# Designing a nanobody against a Clostridium ComF family protein

The target is a ComF family protein from Clostridium, or possibly one domain of it.

Target sequence: MKFCNSSYIIDKNGINFTVYCAAYYSSIIREMIIKLKYRKDFLCGEALAELMNKVLVKNKVQFDEIVYVPMTKYDFRKRGFNQSEFLALKISRMYDKPLKHYIRKTTQTKDQIGLTDEMRWNNLKGTFVFKPKEKIGNKVVLLIDDVFTTGATTFFCSKELIENGAKKVIVLTIAKSSI

Its binding site combines helical surfaces, around Arg30 to Arg39, Asp75 to Arg79 and Asp117 to Leu124, with loops that include Gln108 to Leu115 and Val147 to Gly151. The binder is a nanobody, numbered sequentially along its chain rather than by an antibody convention.

Starting sequence: QVQLQESGGGLVQAGGSLTLSCAVSGLADFSEANGWFRQAPGKEREFVAAIETSDGNTYYTDSVKGRFTISRDNAKNTVFLQMNSLKPEDTAVYYCAADFFFDIFLVAKQSFYHYWGQGTQVTVSS

Folding the sequences together gives this model.
């Protein structure tokens, strides 16, 4: 099993955030994520959370609150499970830090989405919305997801959190996919 | 073991219609991204259409917009490509593809998909 020991800063349109990935995307890591996500294999989930914790410990990451990338209410009803929520809850318990439900993913279906970079970015605008009436109050927020690919999802989640009062957003994923 | 099986190909006159099907077996409801690609003789495999399973969002290459419709039947674990107003340049082997993950910037890229069918021939005569 290969561990990812690098971090990187994503900077786009004046929004930046630090990203940590616990492992390189391998067939073993992919299989464990799929088992958690689609088979509710909680032993795999706990092992993945421990890999994520090793990155937090190694890099001495400090945070005040934890959030996770949400799924739509429709998808949650259909699947009954959000793997990012499971991982975030495990980290929340390890660090005794609150798990927050600041952002919601919208349920609107859009047909025939364009394939230029501009059209793809425009499609993602408004996908994630901040729920609470009160702002976050200048907290460092740890954002949990399972796989980091191009970073588009985590960018829009981080943007929503920063625009609603987060001091800083740190992204933590199990794996980075290098496509 | 995940397997994708295309069906519905054949010979059709220009202006005609075909429906392609892609049956997914091995793991029910596993994919977040489903796509169709095609490869004409002597050409690179190219993106045709994709559907994001969770949101139902659809993506099309420009040359098929308004003529082709991708859909998914979750109960049958089957992906469809309805092809209308077919043209000779649509002649190709059509491949269905799937992946457990979705990314809007990668959905049209062949290298993003880990699971592929063996392909079905569509021939459009003038």
């Amino acid at each position: 099993m290969k561990f990812c020991n690098s971090s990187y800063i994503i900077d786009k349109n004046g929004i930046n955030f630090t990203v940590y990935c616990a492992a390189y995307y391998s067939s073993i890591i992919r299989e464990m994520i799929i088992k958690l996500k689609y088979r509710k294999d909680f032993l795999c989930g706990e092992a993945l959370a421990e890999l994520m914790n090793k990155v937090l410990v190694k890099n001495k990451v400090q945070f005040d609150e934890i959030v996770y990338v949400p799924m739509t209410k429709y998808d949650f009803r259909k699947r009954g499970f959000n793997q990012s929520e499971f991982l975030a809850l495990k980290i929340s318990r390890m660090y005794d830090k609150p798990l927050k439900h600041y952002i919601r993913k919208t349920t609107q279906t859009k047909d025939q989405i364009g394939l230029t970079d501009e059209m793809r970015w425009n499609n993602l605008k408004g996908t994630f919305v901040f729920k609470p009436k009160e702002k976050i109050g200048n907290k460092v927020v740890l954002l949990i997801d399972d796989v980091f690919t191009t970073g588009a999802t985590t960018f829009f989640c981080s943007k929503e959190l920063i625009e609603n009062g987060a001091k800083k957003v740190i992204v933590l994923t199990i794996a980075k996919s290098s496509i | 073991q995940v397997q994708l099986q295309e069906s519905g190909g054949g010979l059709v006159q220009a202006g005609g219609s075909l429906t392609l099907s892609c049956a997914v077996s091995g793991l029910a409801d596993f994919s977040e991204a489903n796509g169709w690609f095609r490869q004409a003789p002597g050409k690179e495999r190219e993106f045709v259409a994709a559907i994001e399973t969770s949101d139902g969002n659809t993506y099309y290459t420009d040359s098929v917009k308004g003529r082709f419709t991708i859909s998914r039947d979750n109960a049958k674990n089957t992906v469809f490509l309805q092809m209308n107003s077919l043209k000779p340049e649509d002649t190709a082997v059509y491949y269905c593809a799937a992946d457990f993950f979705f990314d809007i910037f990668l959905v049209a890229k062949q290298s993003f998909y880990h699971y592929w069918g063996q392909g079905t021939q569509v021939t459009v005569s003038s």

All structures and binding outcomes here are computed predictions, not laboratory measurements. Each trial alters the working design, the best so far. Replaced residues belong to the binder, and the residues they contact belong to the target.

Trial 1. Asparagine goes in place of Asp55 in CDR2. The aspartate forms a salt bridge with Lys105 and a backbone hydrogen bond to Thr109, but lies near the like-charged Asp75. Predicted binding is about the same, so the working design stands. Asparagine keeps the backbone bond, and losing both an attraction and a repulsion may even out.

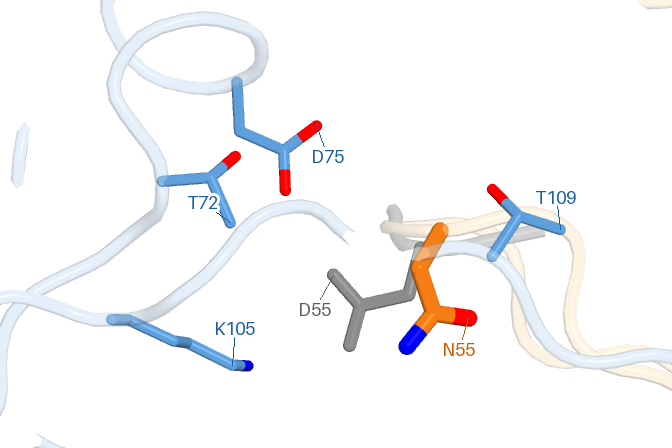
Asparagine in place of Asp55 near target Asp75, Lys105 and Thr109, with the old side chain gray, the new one orange and target residues blue. Dashes in these pictures mark polar contacts in a single prediction; the text counts only contacts that most of the models share.

Trial 2. Tyrosine goes in place of Phe30 in CDR1, with methionine in place of Asp103 and valine in place of Ile104 in CDR3. Phe30's backbone bonds to Tyr38, Asp103 hydrogen-bonds to Thr149 and Thr150, and Ile104 rests against Arg120, Asn123 and Leu124. According to the prediction, the variant holds the target far less well, and it is dropped. No reliable arrangement emerges, and the blame cannot be divided among the replacements.

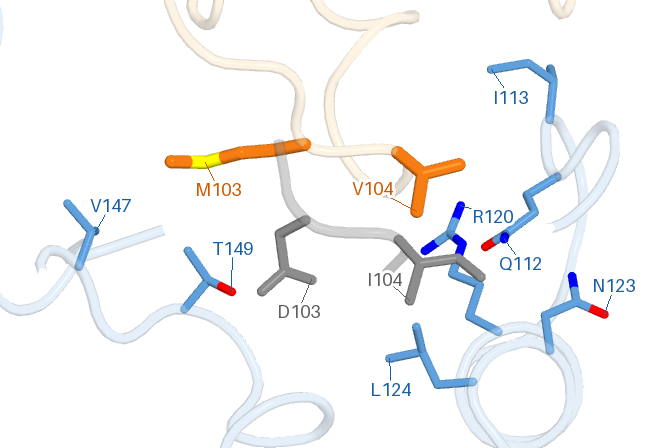
Methionine in place of Asp103 and valine in place of Ile104, with target Arg120, Asn123, Leu124 and Thr149.

Trial 3. Lysine goes in place of Asp103, the partner of Thr149 and Thr150. The variant is predicted to associate less readily and is set aside. Its placement is uncertain, but a long, positive side chain probably cannot accept the hydrogen bonds this loop offers.

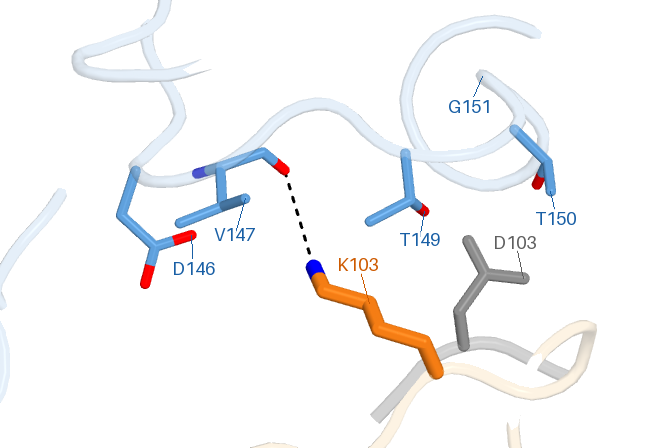
Lysine in place of Asp103, beside target Thr149, Thr150 and Gly151.

Trial 4. Leucine goes in place of Ile104, which lies against Arg120, Asn123 and Leu124. The computed result is a loss for complex formation, so isoleucine stays. There is no dependable structure to inspect, but since the two residues are isomers, shape seems to matter here.

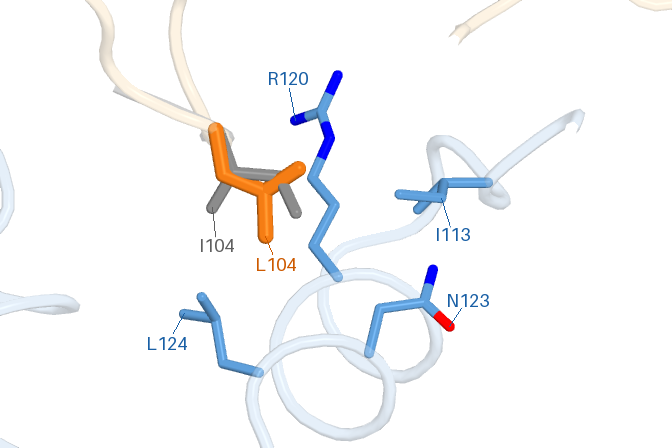
Leucine in place of Ile104, near target Arg120, Asn123 and Leu124.

Trial 5. Lysine goes in place of Leu27, a CDR1 residue leaning on Arg39. The prediction makes this binder worse at holding the target, and it is discarded. The complex is poorly defined, though leucine may suit the hydrocarbon stem of the arginine better than a polar residue does.

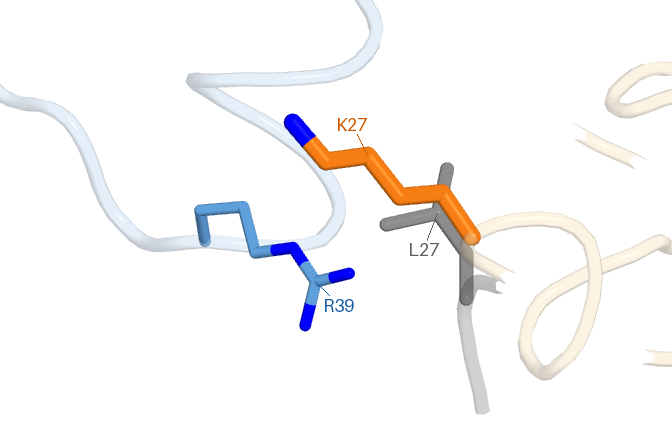
Lysine in place of Leu27, beside target Arg39.

Trial 6. Glutamine goes in place of the same Leu27, next to Arg39. Modelled association is weaker, so leucine remains. Again no trustworthy arrangement appears. Because glutamine is neutral, lost hydrophobic contact explains both trials better than charge repulsion alone.

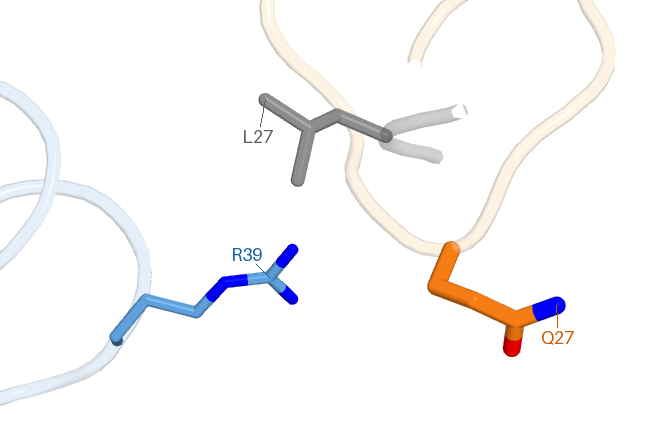
Glutamine in place of Leu27, beside target Arg39.

Trial 7. Glutamate goes in place of Ser54 and proline in place of Thr58 in CDR2, with tyrosine in place of Phe100 in CDR3. Ser54 hydrogen-bonds to Asp75, Thr58 pairs backbone to backbone with Gln112 and Ile113, and Phe100 touches Ile34 and Tyr38. The predicted loss is large, and the set is rejected. The binder cannot be placed with confidence. Glutamate might repel Asp75, and proline lacks a backbone hydrogen to donate, but neither is tested alone.

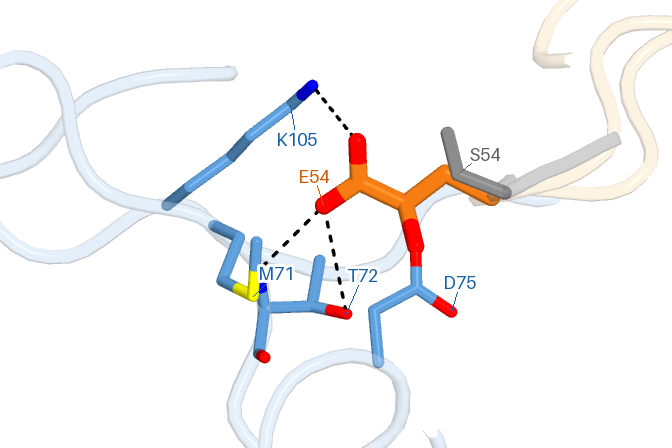
Glutamate in place of Ser54, near target Thr72, Asp75 and Lys105.

Trial 8. Leucine goes in place of Phe101 in CDR3, whose ring meets Tyr25, Ile33 and Val147. The variant is predicted to hold the target better and becomes the working design. Leucine keeps Tyr25 and Val147 but loses Ile33, and binder Phe30 loses its bond to Tyr38. These contacts do not explain the gain, though a smaller side chain may fit more easily.

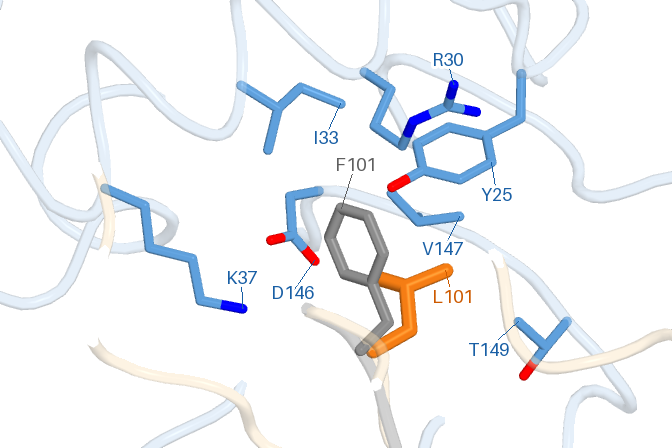
Leucine in place of Phe101, among target Tyr25, Ile33 and Val147.

Trial 9. Arginine goes in place of Ser54, asparagine in place of Thr58 and phenylalanine in place of Ile104. Ser54 bonds to Asp75, Thr58 bonds along Lys110 to Ile113, and Ile104 contacts Arg120, Asn123 and Leu124. Predicted association falls, and none is kept. Asparagine preserves the hydrogen bonds, but arginine approaches the like-charged Arg79, and phenylalanine packs only against Leu124. Either could outweigh the salt bridges that binder Glu52 and Asp55 gain with target Lys105.

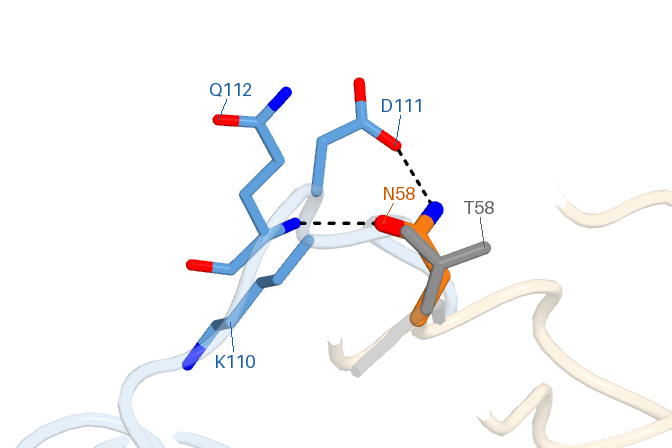
Asparagine in place of Thr58, alongside target Lys110, Asp111 and Gln112.

Trial 10. Isoleucine goes in place of Phe100, which touches Ile34 and Tyr38 and makes a backbone bond to Lys37. The computed result is a gain, and this becomes the working design. Isoleucine retains the backbone bond and nestles against Arg30, Ile33 and Ile34, suggesting that a compact, branched side chain fits this helix better than a flat ring.

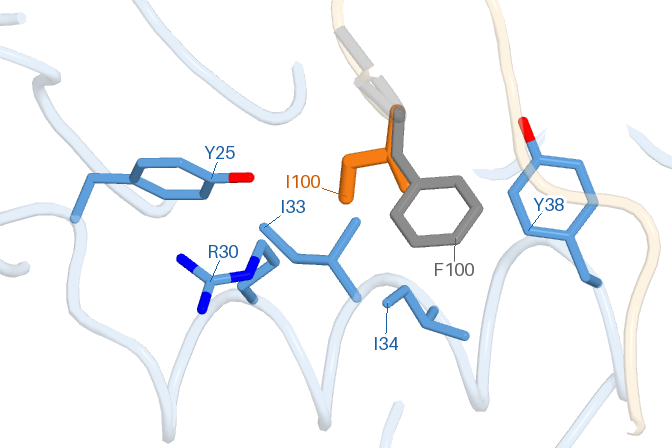
Isoleucine in place of Phe100, near target Arg30, Ile33, Ile34 and Tyr38.

Trial 11. Leucine goes in place of Phe30, which now both packs against Tyr38 and bonds to it through the backbone. The binder is predicted to be about as good at holding the target, and the working design stands. Leucine touches Ile34 and Tyr38, perhaps making up for the hydrogen bond it loses.

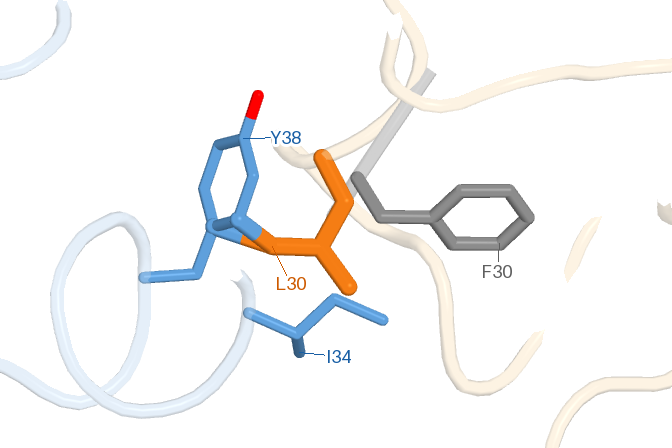
Leucine in place of Phe30, beside target Ile34 and Tyr38.

Trial 12. Valine goes in place of Ser54, leucine in place of Ile100, and leucine in place of CDR3's Tyr115. Here Ser54 only grazes Asp75 and Lys105, Ile100 sits on Arg30, Ile33 and Ile34, and Tyr115 brushes Arg30, Glu31 and Ile34. The variant associates less readily in the prediction and is dropped. Valine touches Asp75, binder Leu100 retains only Arg30, binder Leu115 has no lasting contact, and binder His114 loses its bond to Arg30. A looser hold on this helix is a plausible cause, though no replacement is isolated.

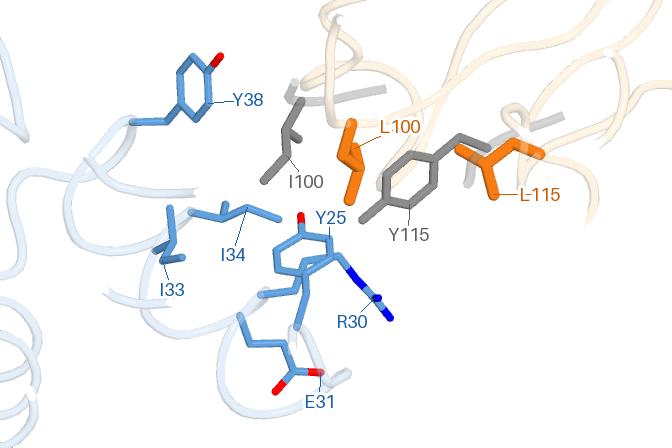
Leucine in place of both Ile100 and Tyr115, near target Arg30, Glu31, Ile33 and Ile34.

Trial 13. Leucine goes in place of Phe30, glycine in place of Asp55, and serine in place of CDR3's Ala108. The old residues contact Tyr38, Thr109 and Leu115, respectively. Predicted complex formation improves, and all three enter the working design. Leucine still touches Tyr38, glycine keeps the backbone bond to Thr109, and serine hydrogen-bonds to Arg120. Elsewhere, binder Ser54 regains its bond to Asp75, while binder Phe105 leaves Thr150. Leucine alone made little difference, so the benefit probably involves glycine, serine or the combination.

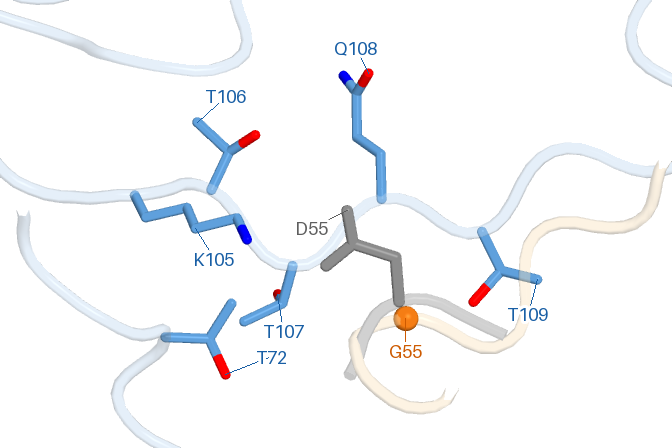
Glycine in place of Asp55, near target Lys105, Gln108 and Thr109.

Trial 14. Serine goes in place of Asp103, still bonded to Thr149 and Thr150. The prediction is for a weaker hold, so aspartate stays. Serine scarcely reaches either threonine, and CDR2's bonds shift from Thr109 and Lys110 toward Asp111. As with lysine, the missing carboxylate is the likely cause.

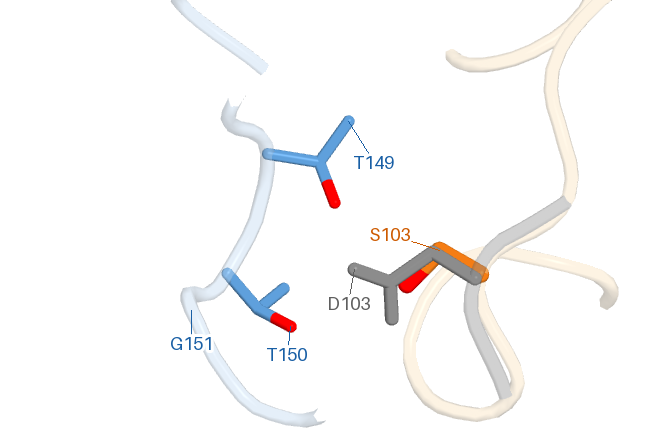
Serine in place of Asp103, beside target Thr149, Thr150 and Gly151.

Trial 15. Serine goes in place of Gly26 in CDR1, which only skims Arg39. Modelled association is essentially unchanged, and glycine is retained. Serine merely brushes Tyr38, as suits a peripheral position, while binder Ser111 loses contact with Ile179.

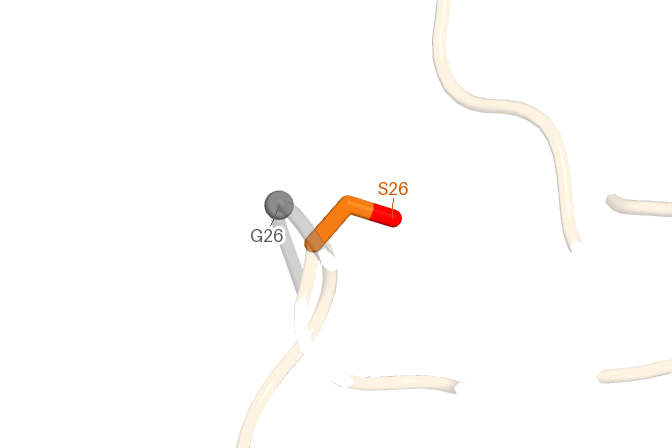
Serine in place of Gly26, with no target residue close enough to be drawn.

The best design overall comes from trial 13 and carries Leu30, Gly55, Ile100, Leu101 and Ser108. It is predicted to bind far better than the start, with moderate confidence in the modelled interface.

Final sequence: QVQLQESGGGLVQAGGSLTLSCAVSGLADLSEANGWFRQAPGKEREFVAAIETSGGNTYYTDSVKGRFTISRDNAKNTVFLQMNSLKPEDTAVYYCAADILFDIFLVSKQSFYHYWGQGTQVTVSS

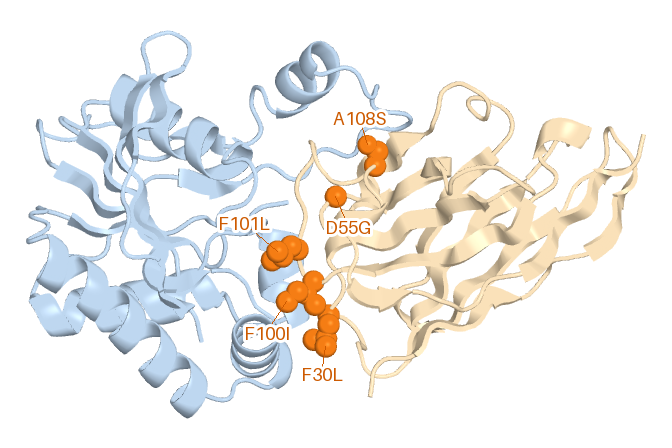
The final complex, with the target pale blue, the binder pale orange and side chains that differ from the start as orange spheres.

For this target, the predictions favor branched hydrophobic residues at several binder positions: isoleucine at 100 against the target's Arg30 to Tyr38 helix, leucine at 101 against Tyr25 and Val147, isoleucine at 104 against Arg120 to Leu124, and leucine at 27. They also favor aspartate at 103, bonded to the target's Thr149 and Thr150.

In CDR2, the favored design pairs Thr58's backbone with the target's Lys110 to Ile113 loop and has small residues at 54 and 55. Binder Gly55 and Ser108 are supported only as part of a set. Binder Glu32, salt-bridged to Lys37 and Arg79, and binder Phe105, packed against Trp121 and its neighbors, also carry the interface but are untested.

The predictions argue against polar residues at 27, phenylalanine at 100 or 101, replacing Asp103, and even a swap as mild as leucine at 104. Proline at 58 and larger residues at 54 are suspect, though tried only in combinations.